# A minibinder on the surface of a HIT domain-containing protein

The binder covered a stretch of a HIT domain-containing protein where hydrophobic side chains lay among charged residues and accessible loop backbone. Two helices of the 83-residue minibinder met this surface. All structures and outcomes below came from a computational model and remain unverified predictions.

Target sequence: MDCLFCKIAHEKIAAQVVYEDDNHLAFLDINPVTKGHTLVIPKKHADNFSQLSNQEAKELAGKVHQIARPLVQALGAEGYNLGMNNGPVAGQIIDHVHWHIIPRYGNDNLHLWQRSDYEADLLDQTFEKLQGKIK

Starting binder sequence: QKLSEYDRRQLEYAVNTVEGSADLLERRGKKSEVVETYAAAFELLKDRIELDPGDFDPEDPDEEIAIEKARKRIAKARRLLSQ

In silico complex, binder last:
């Protein structure tokens, strides 16, 4: 098994675990964006979200929902971001599907995604490309 | 030595995670688990970077010696990954 998160899920590498059941694990990110930045993973390996079955995706998202509120309440956070990076271009560096729960605090001075300038008809062109593609 | 930027970042994250895990376990007095954690890390790194096996032996009965040697070996891994 050549996956860091699989080794964490099977207790070969210790982590600061905040939630565990038979199928899922949540643990603190060692390089957090904010205090309490938490990763939620299935114990069964999947490279990214696209590789999960529909049922697996539902179960993982439900676990994130279950964990996020008590986590941020215990930390006194004022809100949180939920995120997932799928693929290297999007910033995924560990090939094991994981949700991020990033607690947010007043005056944490974090910036959201930078917006891009696009050509004037980008919206229409994008819309035309997508017609009929999403069912 | 042909390590992509993506693979390098993945392995650096793994080294950081292992060192944090080892520190936690050592503070709790769980030396055999420290050794196991480092052994698992070296398994992740083998075939990905050229890391001298050195004299680390995860079955060394002297756990403090095993930990010391593991720390020297992981430090070498970190230096290789930072190049």
């Amino acid at each position: 098994m050549d996956c860091l998160f699989c080794k964490i899920a099977h207790e070969k590498i210790a982590a600061q675990v905040v939630y565990e059941d038979d199928n899922h694990l949540a643990f603190l990110d060692i390089n957090p964006v904010t205090k309490g930045h938490t990763l939620v993973i299935p114990k069964k390996h999947a490279d990214n979200f696209s590789q999960l079955s529909n049922q697996e995706a539902k179960e993982l998202a439900g676990k994130v929902h279950q964990i996020a509120r008590p986590l941020v309440q215990a930390l006194g956070a004022e809100g949180y971001n939920l995120g997932m990076n799928n693929g290297p271009v999007a910033g995924q560096i560990i090939d094991h599907v994981h949700w991020h729960i990033i607690p947010r605090y007043g005056n944490d001075n974090l910036h959201l995604w930078q917006r891009s300038d696009y050509e004037a008809d980008l919206l229409d062109q994008t819309f035309e490309k997508l017609q009929g593609k999403i069912k | 030595q042909k390590l992509s930027e993506y693979d390098r970042r993945q392995l650096e994250y793994a080294v950081n995670t292992v060192e944090g895990s080892a520190d936690l376990l050592e503070r709790r007095g769980k030396k055999s688990e420290v050794v196991e954690t480092y052994a698992a890390a070296f398994e992740l790194l083998k075939d990905r970077i050229e890391l001298d096996p050195g004299d680390f032996d995860p079955e060394d009965p002297d756990e403090e010696i095993a930990i010391e040697k593991a720390r020297k070996r992981i430090a070498k891994a970190r230096r290789l990954l930072s190049q």

The binder's first helix ran from the target's P88 and I93, across L4, F5 and I30, to A14 and Q16. Its second helix lay against the target's D2, C3, L4, K7, K12 and I13. Each round tested substitutions on the working design, the best binder up to that point.

## The K12 loop

In round 1, A40K appeared detrimental to predicted binding. The binder's alanine, in the second helix, had rested against the target's K12 and I13. Lysine kept the K12 contact and hydrogen-bonded to its backbone, but left I13, while binder L44 lost touch with target C3. A long, positive side chain may have been ill suited to a site near the target's K7 and K12. The starting design was retained.

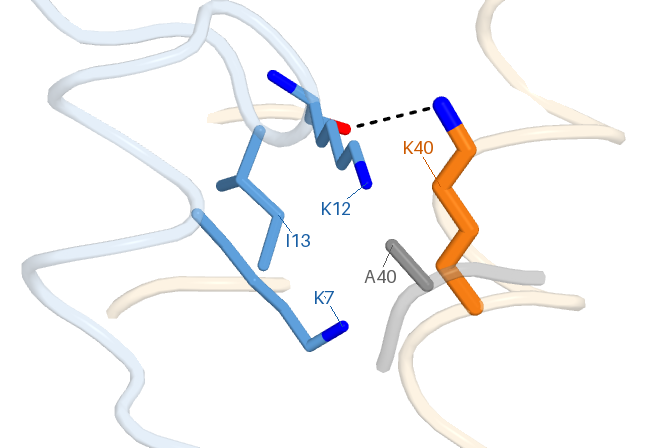
A40K near target K7, K12 and I13, with the old side chain in gray, the new one in orange and target residues in blue. Here and below, any dashes link polar atoms that lie close in one sampled model; the discussion ignores those that don't recur across predictions.

In round 2, A40S gave a predicted binder equivalent to the working design and was not adopted. Serine also kept K12 and gave up I13, so the missing I13 contact alone was unlikely to explain the lysine result.

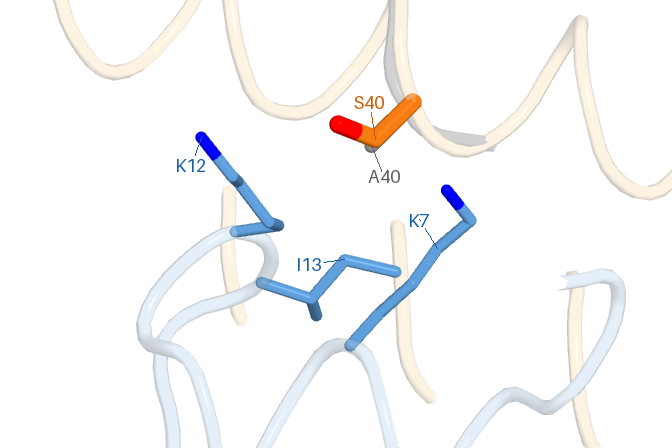
A40S near target K7, K12 and I13.

## Q16, I30 and the target's N-terminal helix

Round 3 tested G20F, which was predicted to enhance affinity. Glycine in the first helix had only grazed the target's I30, whereas phenylalanine lay against both I30 and Q16, although binder L24 lost its own Q16 contact. The ring probably covered surface that glycine had left open. G20F entered the working design.

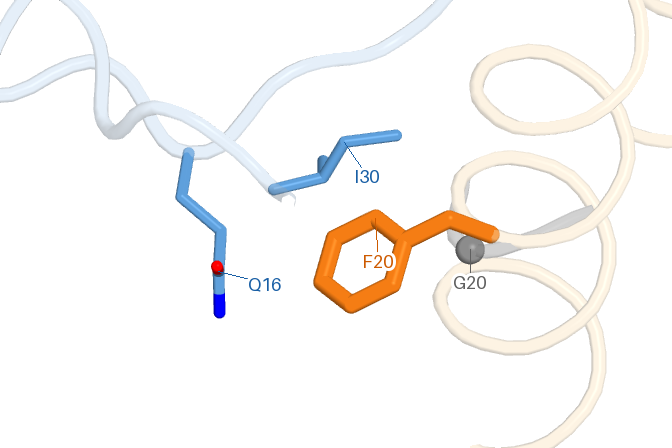
G20F beside target Q16 and I30.

For A14L+L44R, in round 4, the computed verdict was an impaired binder, and the pair was dropped. At binder position 14, leucine hardly reached the target's L4, just like alanine. Binder L44 had nestled against D2, C3, L4 and K7; arginine traded this for a salt bridge and a backbone hydrogen bond with D2, and brought its positive charge close to K7. Binder Y13 also lost its hydrogen bond to D29, and binder A40 its contact with K12. Lost packing and repulsion were plausible causes, though the two substitutions were not separated.

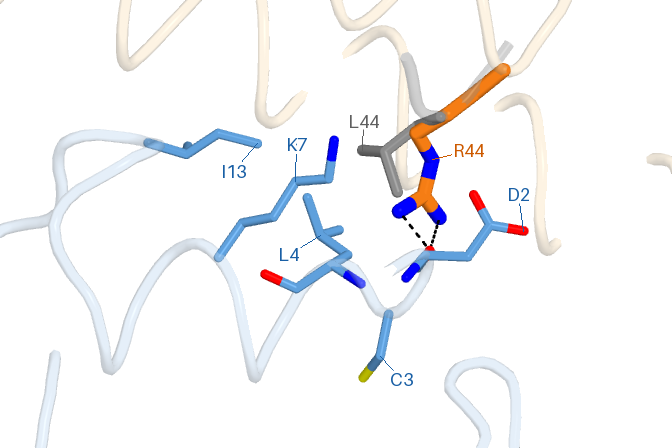
L44R among target D2, C3, L4, K7 and I13.

## The I93 loop and K7

With Y6T+Q10I installed in round 5, the binder was expected to be inferior, and neither was kept. In the first helix, Y6 had touched the target's P88 and I93 and hydrogen-bonded to D95; threonine made no lasting contact. Isoleucine at position 10 still met I93 but could not reproduce glutamine's hydrogen bond to its backbone. Binder Y13 also left I93. New contacts from binder V18, L24 and T37 apparently did not make up for the looser hold on this loop.

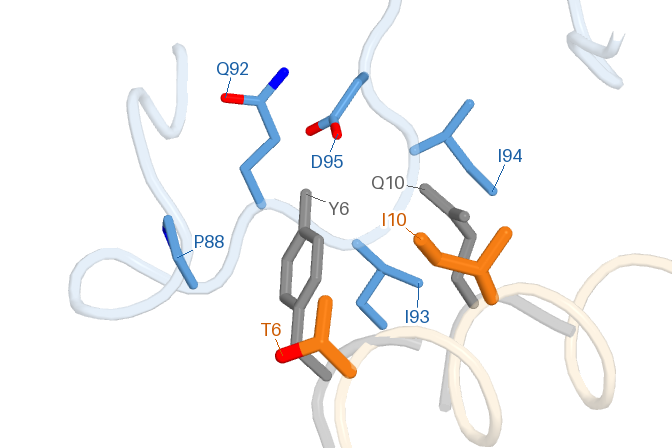
Y6T and Q10I beside target P88, Q92, I93, I94 and D95.

In round 6, E43N appeared harmful to modelled binding and was set aside. The glutamate, in the second helix, had formed a salt bridge with the target's K7. Shorter and uncharged, asparagine merely brushed D2, which suggested that the charge pairing mattered.

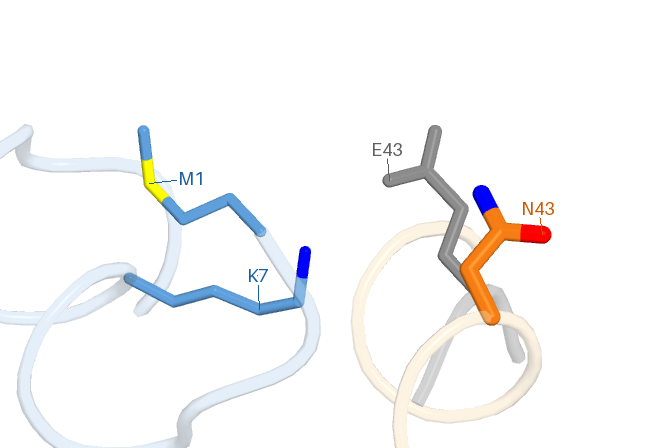
E43N near target M1 and K7.

## The hydrophobic patch and the I13 edge

In round 7, R9V+Y13K left the binder about as good as the working design in the prediction, and was not carried forward. Valine at position 9 touched the target's I93 as arginine had. Lysine at 13 kept I93 and I94, presumably through its hydrocarbon stem, but lost tyrosine's contacts with L4 and F5 and its hydrogen bond to D29. The contacts did not explain why this cost so little.

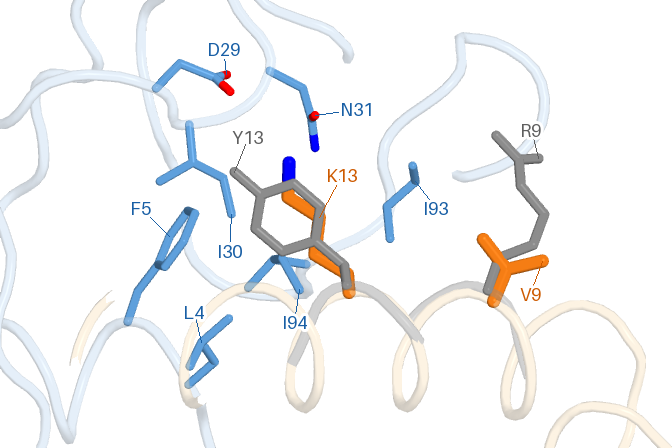
R9V and Y13K near target L4, F5, D29, I30, I93 and I94.

Round 8 brought V18T, predicted to preserve affinity. Valine and the similarly shaped threonine both only skimmed the target's I13 from the first helix. Elsewhere, binder T37 gained contact with I13 and binder Y13 lost its bond to D29. Valine stayed.

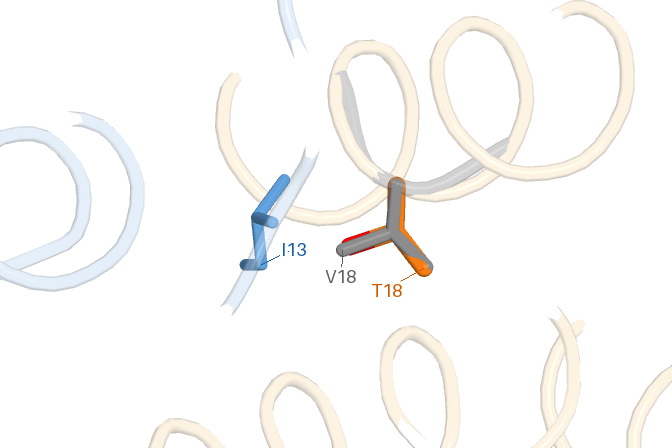
V18T beside target I13.

The computed verdict on E36W, in round 9, was an equivalent binder. Neither glutamate nor tryptophan made much contact with the target's K12, so the large ring seemed to have little to cover. Binder L24 and T37 gained contacts with Q16 and I13 respectively, but the working design stood.

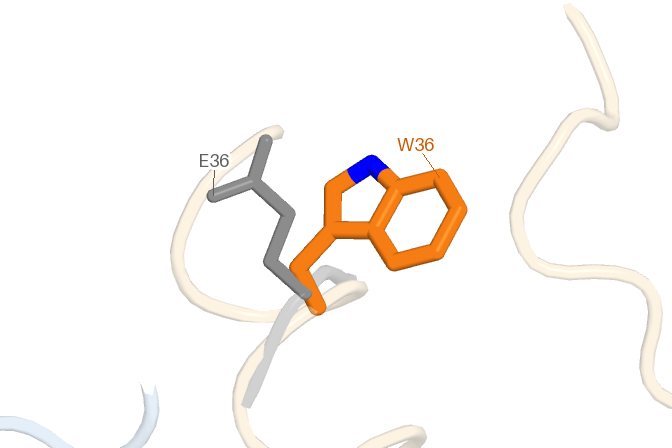
E36W, with no target residue close enough to be drawn.

## The backbone of Q92 and I93

With Y6Q in place in round 10, the binder was predicted to be superior. Glutamine kept tyrosine's contact with the target's P88 and exchanged the I93 packing and D95 hydrogen bond for hydrogen bonds to the backbone of Q92 and I93. Binder Y13 lost its bond to D29. A flexible amide probably matched the loop's backbone better than a rigid ring, with a reach that threonine had lacked. Y6Q joined G20F in the working design.

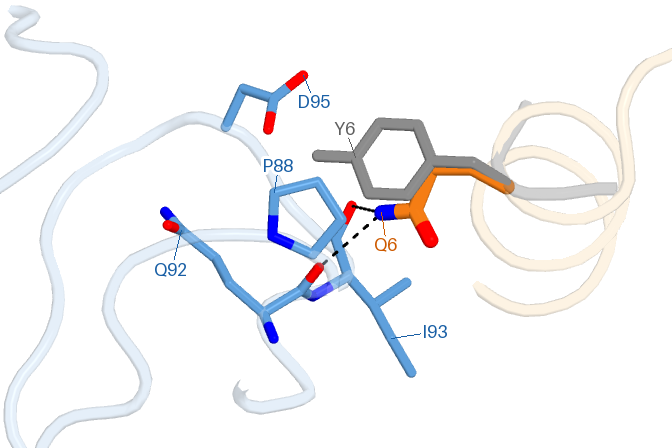
Y6Q beside target P88, Q92, I93 and D95.

## The backbone from K12 to A14

In round 11, A40R appeared unfavorable for predicted binding and was discarded. Like lysine, arginine touched the target's K12 and hydrogen-bonded to its backbone while losing alanine's contact with I13. This supported the inference that length, positive charge or both were unwelcome here.

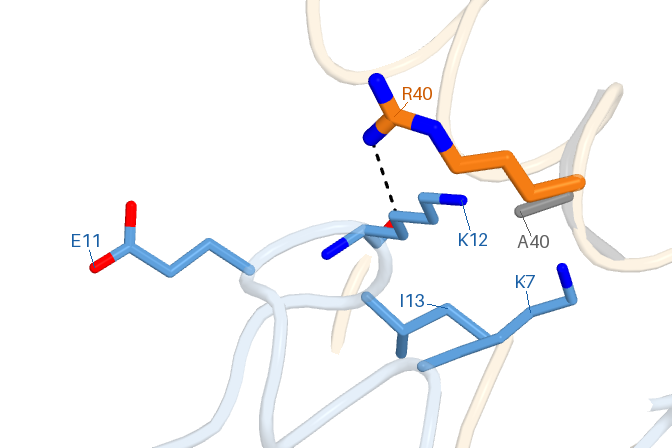
A40R near target K7, E11, K12 and I13.

Round 12 retested A40S, which again matched the working design in predicted binding. This time serine kept both of alanine's contacts, reached the target's K7 and hydrogen-bonded to the K12 backbone. The additions brought no clear advantage, and alanine remained.

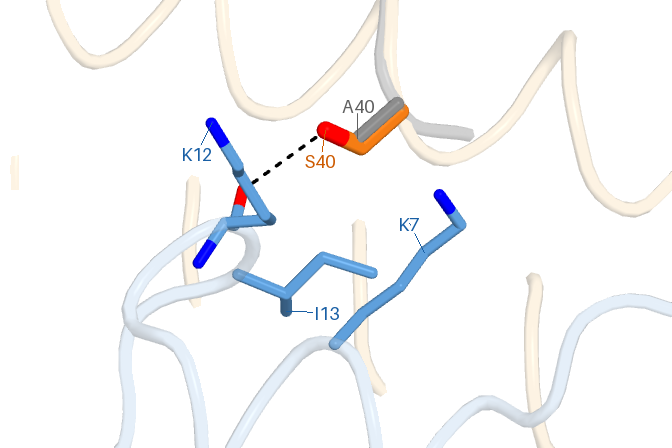
A40S beside target K7, K12 and I13.

Round 13 combined T37N+A40S, a variant predicted to raise affinity. Threonine in the second helix had scarcely met the target's K12, whereas asparagine hydrogen-bonded to the backbone of target A14, a bond that binder S21 gave up. Serine touched K12 and bonded to its backbone, without alanine's I13 contact. Since A40S alone had been neutral, the gain probably depended on asparagine, by itself or together with serine. Both were carried forward.

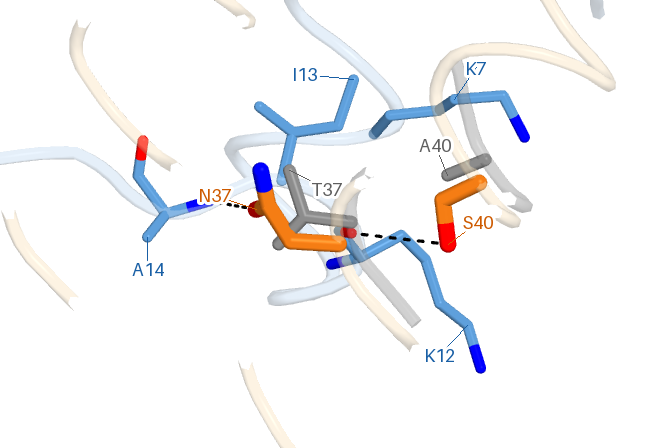
T37N and A40S along target K7, K12, I13 and A14.

## A binder loop, I30 and I93

For D55T, in round 14, the model's verdict was an equivalent binder. Neither side chain made sustained contact with the target from this binder loop, and aspartate was retained.

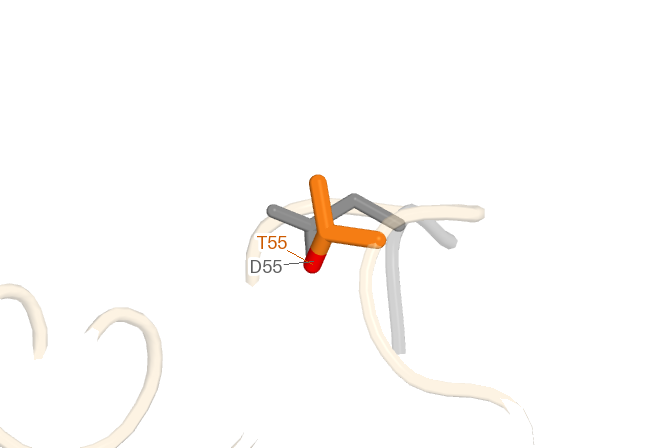
D55T, with no target residue near enough to be drawn.

With F20L+E36F installed in round 15, the binder was expected to be inferior, and the pair was rejected. Leucine held the target's I30 but lost phenylalanine's contact with Q16. The new ring at position 36 settled against K12, which glutamate had only grazed, and binder S21 regained its bond to the A14 backbone. Because tryptophan at 36 had been tolerated, the smaller side chain at 20 was the likelier cause, though it was not tested alone.

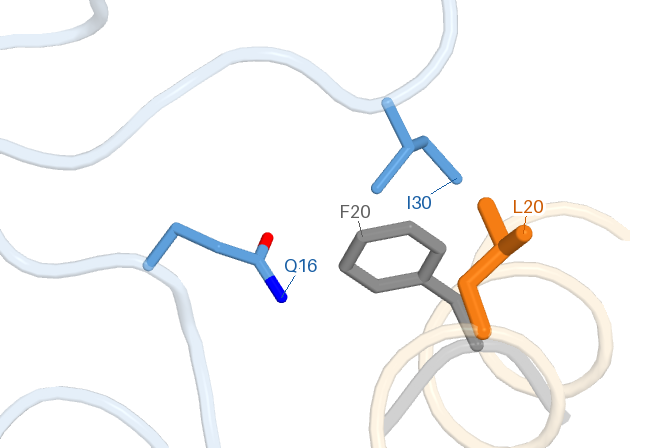
F20L beside target Q16 and I30.

In round 16, R9L appeared inconsequential for predicted binding and was not adopted. Arginine and leucine alike made only glancing contact with the target's I93.

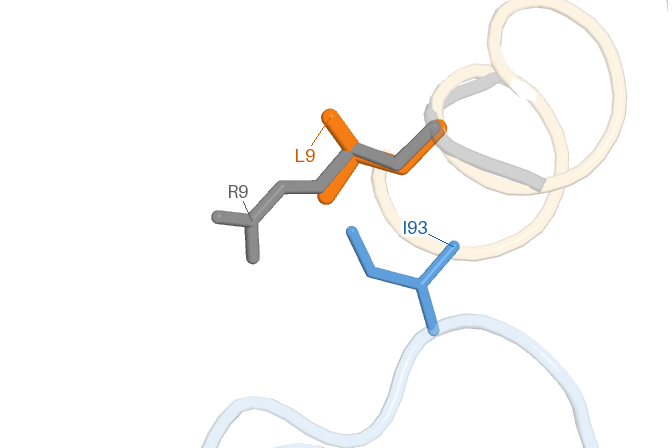
R9L near target I93.

## The whole interface

The best design overall, from round 13, carried Y6Q+G20F+T37N+A40S. It was predicted to be a far better binder than the starting design, and its interface was modelled with confidence.

Final binder sequence: QKLSEQDRRQLEYAVNTVEFSADLLERRGKKSEVVENYASAFELLKDRIELDPGDFDPEDPDEEIAIEKARKRIAKARRLLSQ

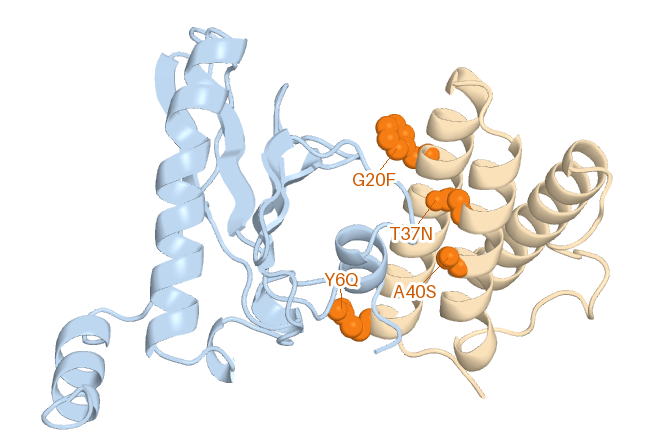
The final complex, with the target in pale blue, the binder in pale orange and side chains that differ from the start as orange spheres.

On the binder's first helix, the predictions favored glutamine at 6 for the backbone of the target's Q92 and I93, and a large aromatic at 20 spanning Q16 and I30. Binder Q10 bonded to the I93 backbone and D95, although its role was never isolated. Binder Y13 covered L4, F5, I93 and I94, yet lysine was tolerated there alongside R9V. Binder T17, S21, L24 and L25 completed this face and were never varied.

On the second helix, the predictions favored asparagine at 37 for the target's A14 backbone, paired with a small residue at 40 beside K12. They also favored an acid at 43 opposite K7 and, less certainly, a hydrophobic residue at 44 against D2, C3, L4 and K7. Binder positions 9, 18, 36 and 55 seemed permissive. The predictions argued against long, positive side chains near the target's K7 and K12, against removing the salt bridge to K7, and against giving up the hydrogen bonds to the I93 loop.